# Reading mutations in a minibinder against an LPS-assembly lipoprotein

The target is an LPS-assembly lipoprotein from Alphaproteobacteria.

Target sequence: MLLSSLRYILSVGLLTLTACGFEPLHGKREGGEATALLLSQIEVAPIADRLGQLVRTELTNRLSPRSAPLPVFIVHVTLTESGQSLAVRRDSSATRANLIIDANFILSEVSGGEALLAGGARSVNGYDILMSDFATLAARKDARRRGSRDVADAIVDRLSIHMAQRASQGAAPARR

Starting binder: DLKILKKIVRKIYKKIEYNLNKAHDELLKYISKTSKNKKSRRIIRKLESIYDEIMEILEIIFLIIMKILD

Structure prediction before any mutation:
């Protein structure tokens, strides 16, 4: 009785595992694996300064799996960081500022040639200006880290759309 | 007094940050020239992670010094 039930449970479990294994891989958008492969083939060129290093790290983490192939594409990113004061109160309330990060990027082939995609991204992250220099510096540091993630997400979204289109066109000839 | 010291500490920190960023950029260029295989790309990713941790620690040390001076 017990042995027969165990064999039945194992058989049902095996069938379920087979069905689930195919559904997740193909149940998403068609070309998802092809798009992920193309994204993993993008190398991020070095970006100046600490903010550049933060953005490059966030981009690399999003684009490449742990076992990345050799690059076919390269993305060049330039960053501009600026601040904007928002509020001043008469009653000595804390003021606020925005940390603004503007990015421009160009995607091309590693071998060189014309740009495949060019675009921009912008993040705006508020922080409090406090009486303590320490507290203000800590708040600004946090805003910069948030901004670096936001810019990286925006760039990856643009690259993902492009690579999805590229994967789709590889199955059919370009019409324009 | 303390205002001047804070300015000096900030200036020193910025110089250290600049030099570390330059050194890291030079290291990445060297590795890129020397090897272009899967193993070197994995090494570069690990170096980026270590560099980020080092810079985070440096930034925290700077913040602690600024807190003491407040």
């Amino acid at each position: 009785m017990l042995l027969s039930s165990l064999r039945y449970i194992l058989s049902v479990g095996l069938l379920t595992l087979t069905a689930c294994g195919f559904e997740p891989l193909h149940g998403k958008r068609e070309g998802g694996e092809a798009t992920a492969l193309l994204l993993s083939q993008i190398e991020v060129a070095p970006i100046a300064d600490r903010l550049g290093q933060l953005v490059r790290t966030e981009l690399t983490n999003r684009l490449s799996p742990r076992s990345a192939p050799l690059p076919v594409f390269i993305v060049h990113v330039t960053l501009t960081e600026s601040g904007q004061s928002l509020a001043v109160r008469r009653d000595s309330s804390a003021t606020r500022a925005n940390l603004i990060i503007d990015a421009n990027f160009i995607l091309s082939e590693v071998s060189g040639g014309e740009a495949l995609l060019a675009g921009g991204a912008r993040s705006v992250n508020g922080y409090d200006i406090l009486m303590s220099d320490f507290a203000t510096l800590a708040a600004r540091k946090d805003a910069r880290r948030r901004g670096s993630r936001d810019v990286a997400d925006a760039i990856v979204d643009r690259l993902s759309i492009h690579m999805a289109q590229r994967a789709s066109q590889g199955a059919a000839p370009a019409r324009r | 007094d303390l205002k001047i010291l804070k300015k000096i500490v900030r200036k020193i920190y910025k110089k250290i940050e600049y030099n570390l960023n330059k050194a890291h950029d030079e290291l990445l260029k060297y590795i890129s020239k020397t090897s272009k295989n899967k193993k070197s790309r994995r090494i570069i990713r690990k170096l980026e992670s270590i560099y980020d941790e080092i810079m985070e620690i440096l930034e925290i040390i700077f913040l602690i010094i600024m807190k003491i001076l407040d």

Every structure and every change in binding described here is a computed prediction, unconfirmed by measurement.

## Binder Ser24 and Glu32

Problem: Would you be able to tell me whether serine in place of His24, with glutamate in place of Ser32, damages the interface?

Solution: Yes, predicted binding suffers badly. In the starting design, these first-helix residues contribute little: His24 grazes the target's Gln53, and Ser32 has no lasting contact. The contacts leave unexplained why the mutant cannot be placed reliably.

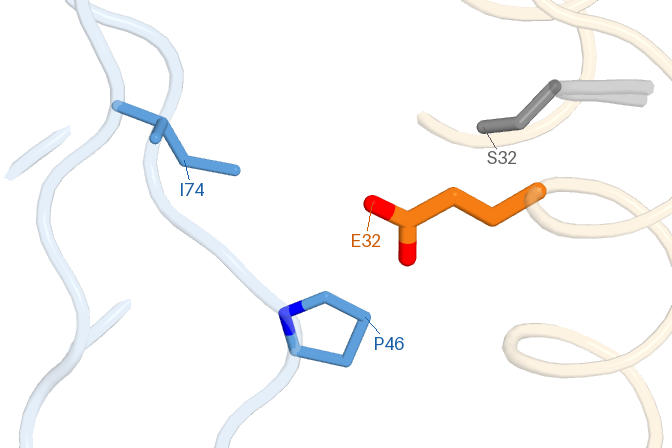
Glutamate in place of Ser32 with target Pro46 and Ile74; old side chains are gray, new ones orange and target residues blue. In every panel, a dashed line is a polar contact in that particular model; the text goes by what most predictions agree on, which may be fewer bonds.

## Binder Met17 and Leu59

Problem: How do methionine in place of Glu17 and leucine in place of Glu59 affect recognition of the target?

Solution: Predicted recognition falls sharply, with no dependable pose. Glu17 only brushes the target's Arg50, but Glu59, on the second helix, forms salt bridges with that arginine and Lys141. Leucine cannot pair with either charge, a plausible cause.

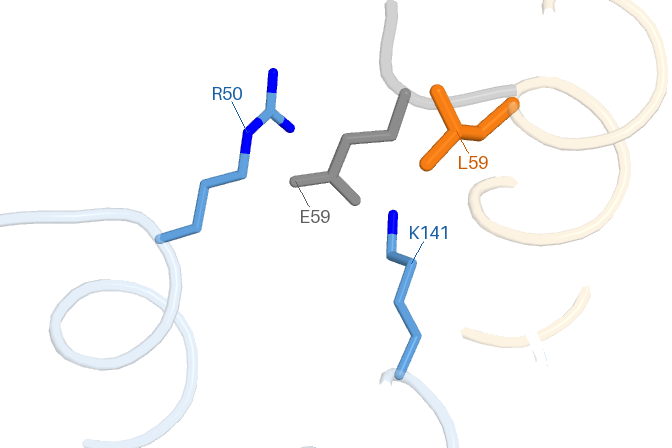
Leucine in place of Glu59, with target Arg50 and Lys141.

## Binder Phe52 and Phe66

Problem: Should phenylalanine in place of both Asp52 and Met66 be avoided?

Solution: As a pair, yes: predicted binding drops. Position 52 trades salt bridges to the target's Arg50 and Arg145 for packing against its Leu54 and Thr57. Phe66 keeps methionine's contacts with target Phe134 and Leu137, adding Asp133. Either mutation could be responsible.

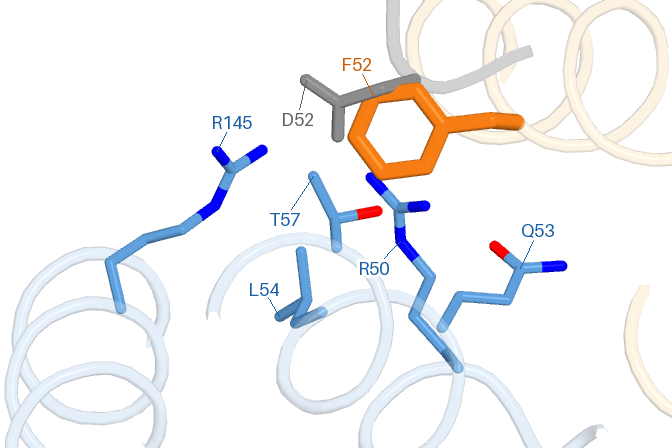
Phenylalanine in place of Asp52, with target Arg50, Leu54, Thr57 and Arg145.

## Binder Phe10 and Trp56

Problem: Does phenylalanine in place of Arg10, with tryptophan in place of Glu56, damage the interface?

Solution: Yes, binding likely suffers severely, and no credible pose emerges. Arg10 rests against the target's Leu137, while Glu56 pairs with its Arg50, Lys141 and Arg145. A bulky, neutral ring probably fits that positive cluster poorly.

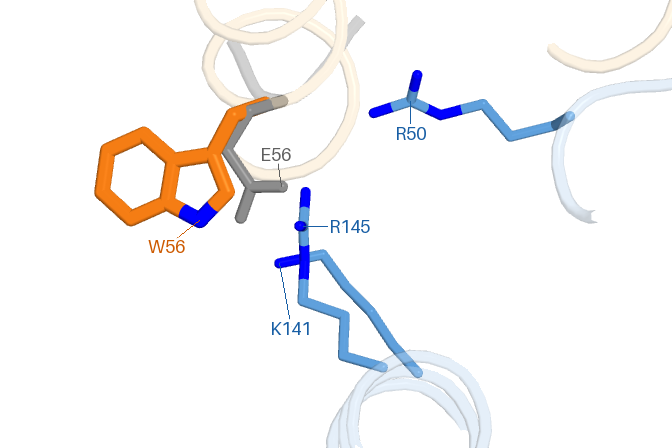
Tryptophan in place of Glu56, with target Arg50, Lys141 and Arg145.

## Binder Arg36, Ser45 and Gln48

Problem: What happens to recognition with arginine in place of Lys36, serine in place of Arg45 and glutamine in place of Glu48?

Solution: Modelled recognition is far poorer, and placement becomes uncertain. Lys36, in the loop, hardly meets the target. Arg45 hydrogen-bonds to the backbone of target Ser64, and Glu48 pairs with target Arg56. Serine may lack the reach, and glutamine lacks the charge.

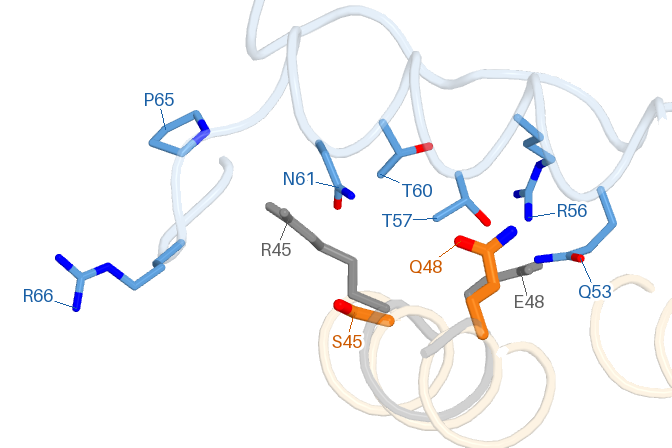
Serine in place of Arg45 and glutamine in place of Glu48, overlaid on the earlier pose, with target Arg56, Thr60 and Pro65.

## Binder Phe51 and Val63

Problem: Should we avoid phenylalanine in place of Tyr51 together with valine in place of Leu63?

Solution: Yes, predicted binding drops steeply, leaving no reliable pose. Tyr51 lies against the target's Gln53, and Leu63 against its hydrophobic Phe134, Leu137 and Ala138. Shorter valine may underfill that patch, though the missing tyrosine hydroxyl could also matter.

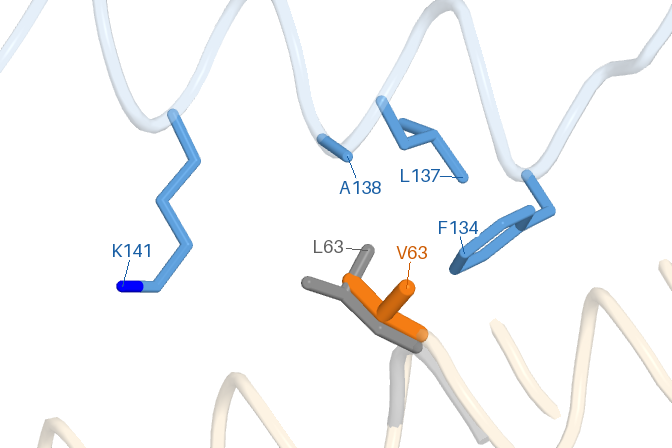
Valine in place of Leu63, overlaid on the earlier pose, with target Phe134, Leu137 and Ala138.

## Binder Tyr41 and Trp52

Problem: Can you tell me whether tyrosine in place of Arg41, with tryptophan in place of Asp52, damages the interface?

Solution: No, binding likely holds, though the mutant is not carried forward. Tyr41 loses arginine's hold on target Pro69 and Pro71. Trp52 exchanges salt bridges for packing against target Gln53, Leu54 and Thr57. The binder shifts, and new hydrogen bonds from its His24 and Asp25 to target Gln53 may offset the losses.

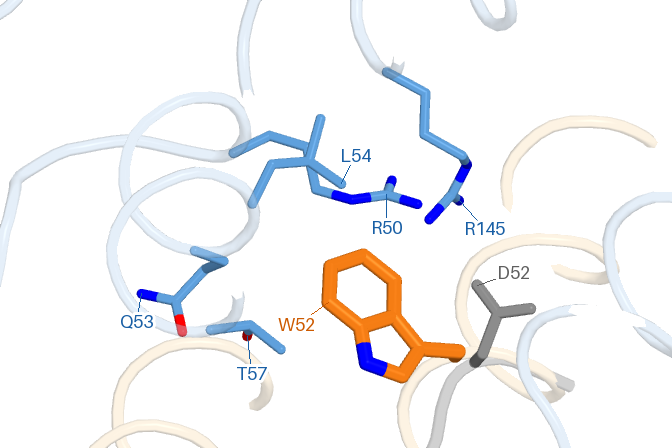
Tryptophan in place of Asp52, with the old binder overlaid on the new pose, and target Gln53, Leu54 and Thr57.

## Binder Tyr17, Asn52 and Phe63

Problem: How is recognition affected by tyrosine in place of Glu17, asparagine in place of Asp52 and phenylalanine in place of Leu63?

Solution: It is predicted to suffer greatly, with no trustworthy pose. Phenylalanine may crowd the hydrophobic patch where Leu63 sits. Asparagine also removes a charge, although the previous mutant tolerates that loss. The individual effects cannot be separated.

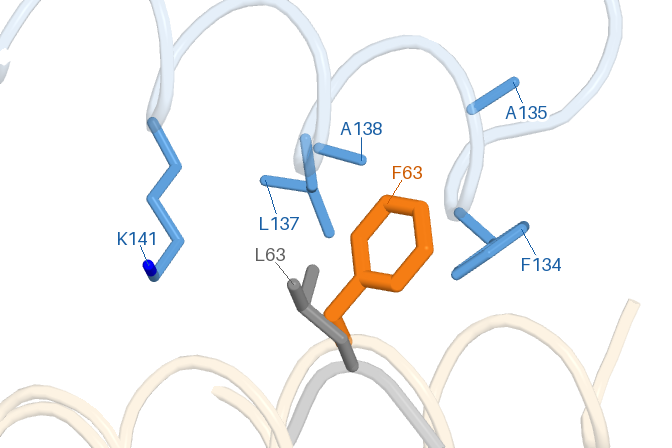
Phenylalanine in place of Leu63, overlaid on the earlier pose, with target Phe134, Leu137 and Ala138.

## Binder Tyr38 and Ile59

Problem: Should tyrosine in place of Lys38, with isoleucine in place of Glu59, be avoided?

Solution: Yes, computed binding falls a long way, and the pose is unresolved. Lys38 leans on the target's loop at Ala68 and Pro69. This is another hydrophobic replacement of Glu59, suggesting that its charge matters, although neither is tested alone.

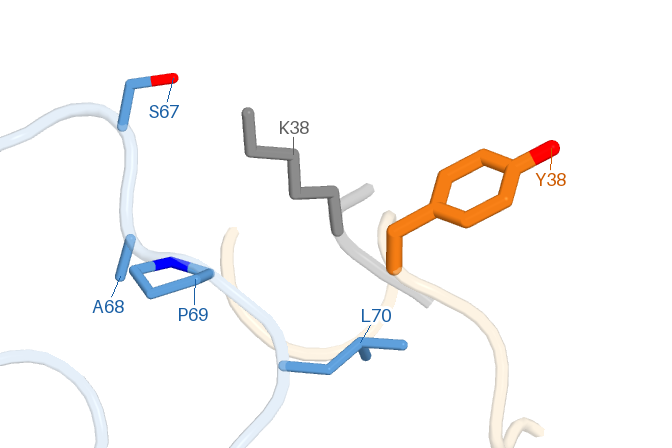
Tyrosine in place of Lys38, overlaid on the earlier pose, with target Ala68 and Pro69.

## Binder Tyr25 and Phe52

Problem: Would tyrosine in place of Asp25, with phenylalanine in place of Asp52, damage the interface?

Solution: No, it likely benefits binding, and this becomes the best design so far. Asp25 has no stable contact, whereas Tyr25 covers the target's Pro46, Ile47 and Ala48. Binder Leu28 and Lys29 join it on that proline. Phe52 gives up salt bridges to touch target Leu54. Since Phe52 also appears in a poorer mutant, the new first-helix packing is the likelier source of the gain.

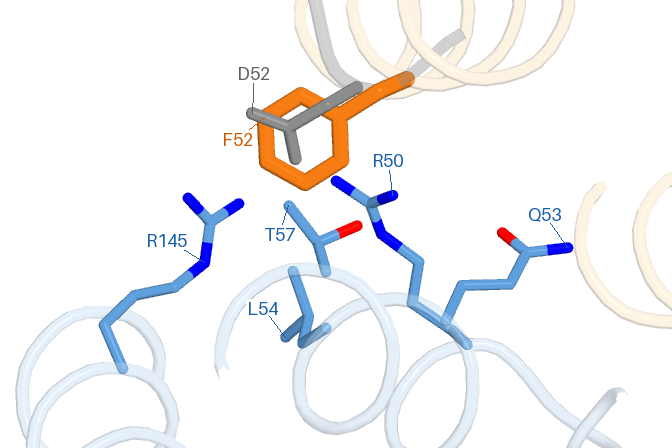
Phenylalanine in place of Asp52, with target Arg50, Leu54 and Arg145.

## Binder Phe24, Val28 and Leu56

Problem: Could you help me understand how phenylalanine in place of His24, valine in place of Leu28 and leucine in place of Glu56 affect recognition?

Solution: Predicted recognition is far below that of the best design so far, with no convincing pose. Leucine, like tryptophan earlier, cannot make Glu56's salt bridges. Valine may also weaken Leu28's contact with target Pro46.

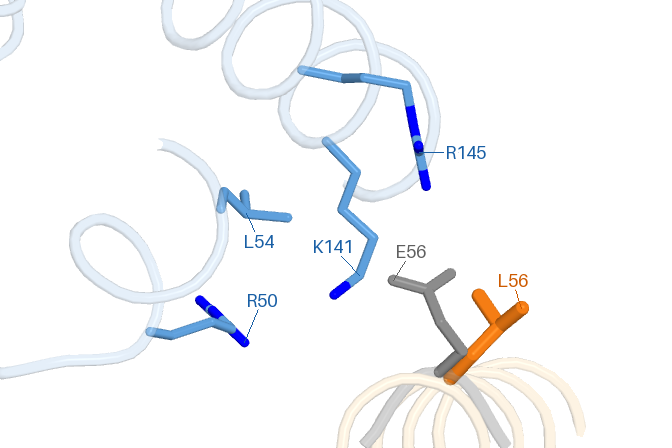
Leucine in place of Glu56, with target Arg50, Lys141 and Arg145.

## Binder Glu51 and Lys55

Problem: Should glutamate in place of Tyr51, with lysine in place of Met55, be avoided?

Solution: Yes, predicted binding drops heavily. Glu51 scarcely reaches the target's Gln53, where tyrosine packs. Lys55 hydrogen-bonds to that glutamine but abandons methionine's packing on target Arg50. Lost packing and a positive charge near arginine may outweigh the new bond.

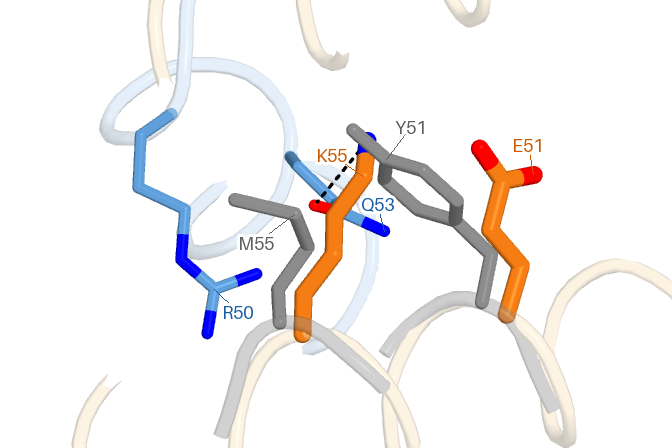
Glutamate in place of Tyr51 and lysine in place of Met55, with target Arg50 and Gln53.

## Binder Leu10 and Arg17

Problem: Does leucine in place of Arg10, with arginine in place of Glu17, damage the interface?

Solution: No, binding likely holds, and the best design so far stays. Position 10 loses only a glancing contact with target Leu137. Position 17 packs against target Arg50 with either charge, suggesting that charge matters little there.

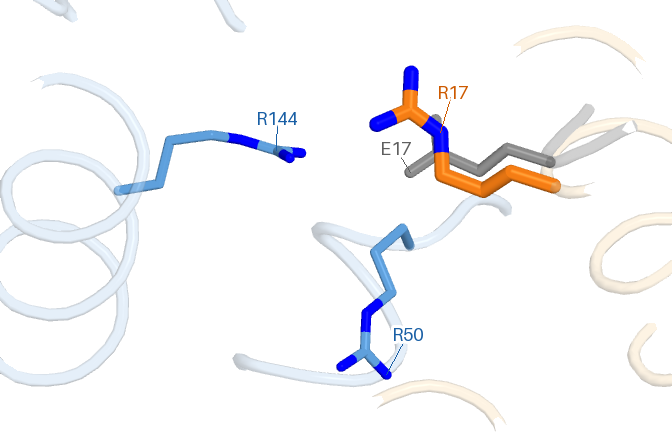
Arginine in place of Glu17, with target Arg50 and Arg144.

## Binder Phe25 and Trp48

Problem: What do phenylalanine in place of Tyr25 and tryptophan in place of Glu48 do to recognition?

Solution: Modelled recognition suffers greatly. Phe25 keeps target Pro46 but loses Ile47 and Ala48, and binder Lys29 leaves the proline. Trp48 trades the salt bridge with target Arg56 for contacts with its Gln53 and Thr57. The first helix's reduced packing may explain the decline.

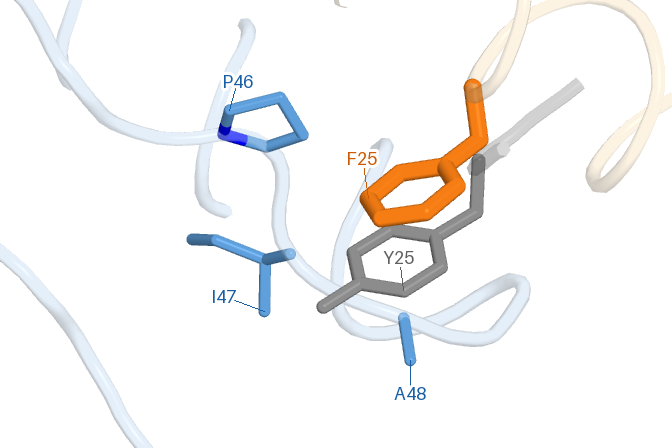
Phenylalanine in place of Tyr25, with target Pro46, Ile47 and Ala48.

## Binder Gln52 and Asn60

Problem: Should glutamine in place of Phe52, with asparagine in place of Ile60, be avoided?

Solution: No, predicted binding rises, making this the best design so far. Gln52 replaces packing on target Leu54 with hydrogen bonds to its Arg50, Thr57 and the Gln53 backbone. Asn60 hydrogen-bonds to target Lys141, where isoleucine makes no steady contact. Both amides seem suited to this polar surface.

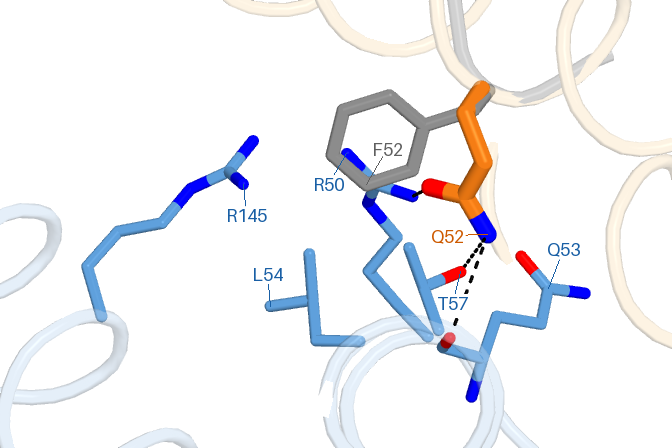
Glutamine in place of Phe52, with target Arg50, Gln53, Leu54 and Thr57.

## Binder Asp21 and Asp59

Problem: Would you be able to tell me whether aspartate in place of both Asn21 and Glu59 damages the interface?

Solution: Yes, binding likely suffers. Asp21 stays against the target's Arg50 but loses its Asp49. Shorter Asp59 keeps the salt bridge to target Lys141 but not to Arg50, and binder Glu56 loses that arginine too. Reach, as well as charge, appears to matter at 59.

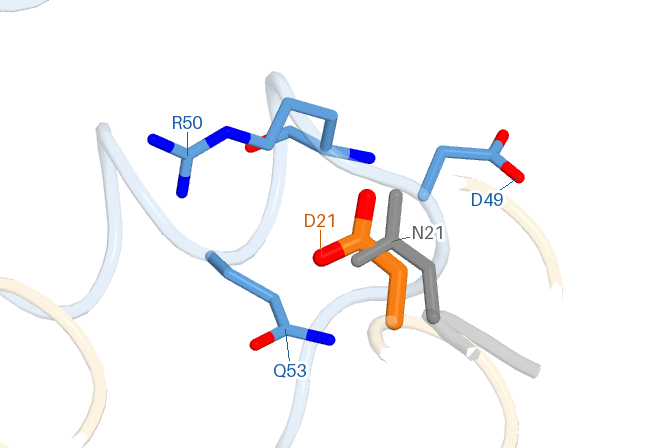
Aspartate in place of Asn21, with target Asp49, Arg50 and Gln53.

## Binder Asn62 and His63

Problem: How does recognition respond to asparagine in place of Phe62 and histidine in place of Leu63?

Solution: It is predicted to fall drastically, with no dependable pose. Both original side chains cover the target's Leu137, and Leu63 also meets its Phe134 and Ala138. Polar replacements are probably costly to bury there.

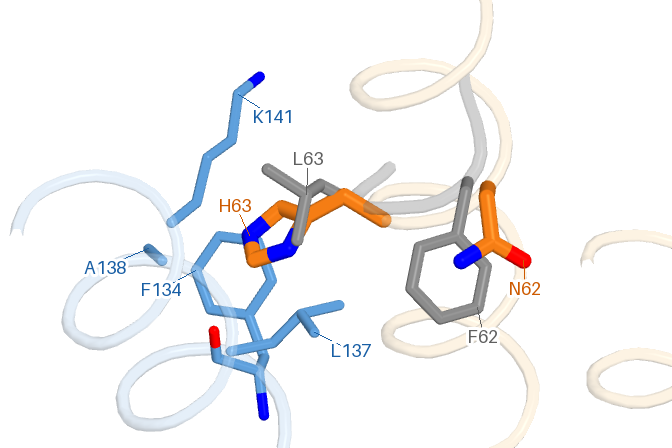
Asparagine in place of Phe62 and histidine in place of Leu63, with target Phe134, Leu137 and Ala138.

## Binder Asp21, Gln28 and His36

Problem: Should we avoid aspartate in place of Asn21, glutamine in place of Leu28 and histidine in place of Lys36?

Solution: No, together they boost predicted binding and are kept. Asp21 now forms a salt bridge with the target's Arg50. Gln28 retains packing on target Pro46 and adds a hydrogen bond to Gln53. His36, like lysine, just grazes target Leu70. These gains may outweigh binder Glu48's lost salt bridge to target Arg56. Asp21's earlier, poorer mutant shows that accompanying mutations matter.

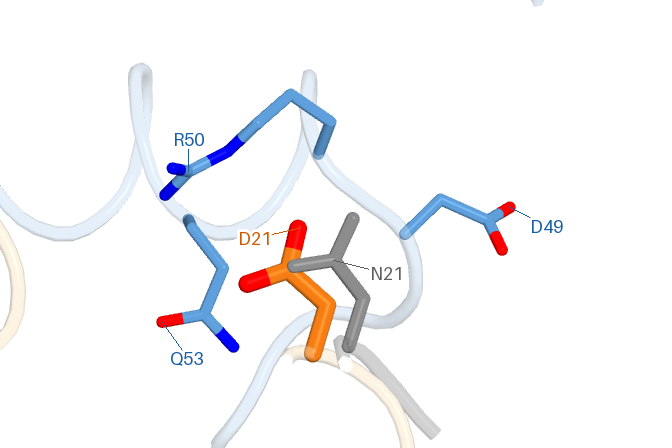
Aspartate in place of Asn21, with target Asp49, Arg50 and Gln53.

## The resulting design

That last mutant is the best overall, with a confidently modelled interface and far better predicted binding than the start. It carries Asp21, Tyr25, Gln28, His36, Gln52 and Asn60.

Final binder: DLKILKKIVRKIYKKIEYNLDKAHYELQKYISKTSHNKKSRRIIRKLESIYQEIMEILENIFLIIMKILD

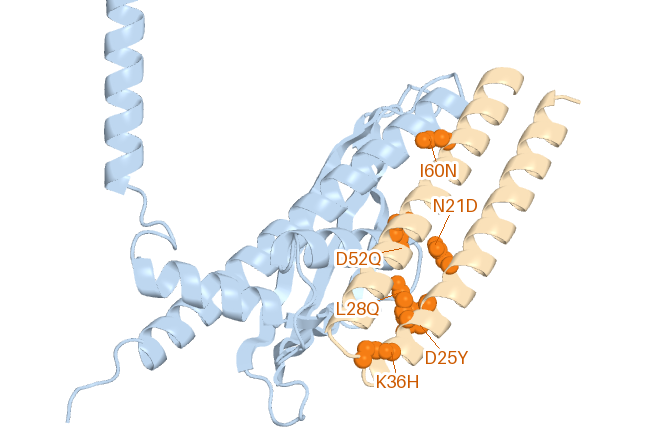
The final complex, with the target pale blue, the binder pale orange and the changed side chains as orange spheres.

## What this target wants

The predictions favor acidic and amide side chains facing the target's positive cluster of Arg50, Lys141 and Arg145: binder Glu56 and Glu59, supported by Asp21, Gln52 and Asn60. They favor hydrophobic cover of target Phe134 and Leu137 by binder Phe62, Leu63 and Met66, and binder Met55 against target Arg50. On the target's Pro46 loop, they favor binder Tyr25, with Gln28 also bonding to target Gln53. Binder Arg41 and Arg45 supply long hydrogen-bond donors to the target's backbone between Ser64 and Pro69.

The predictions disfavor hydrophobic residues at binder positions 56 and 59, a shorter acid at 59, and smaller, larger or polar replacements for Leu63. Because every mutant combines mutations, these preferences remain inferences.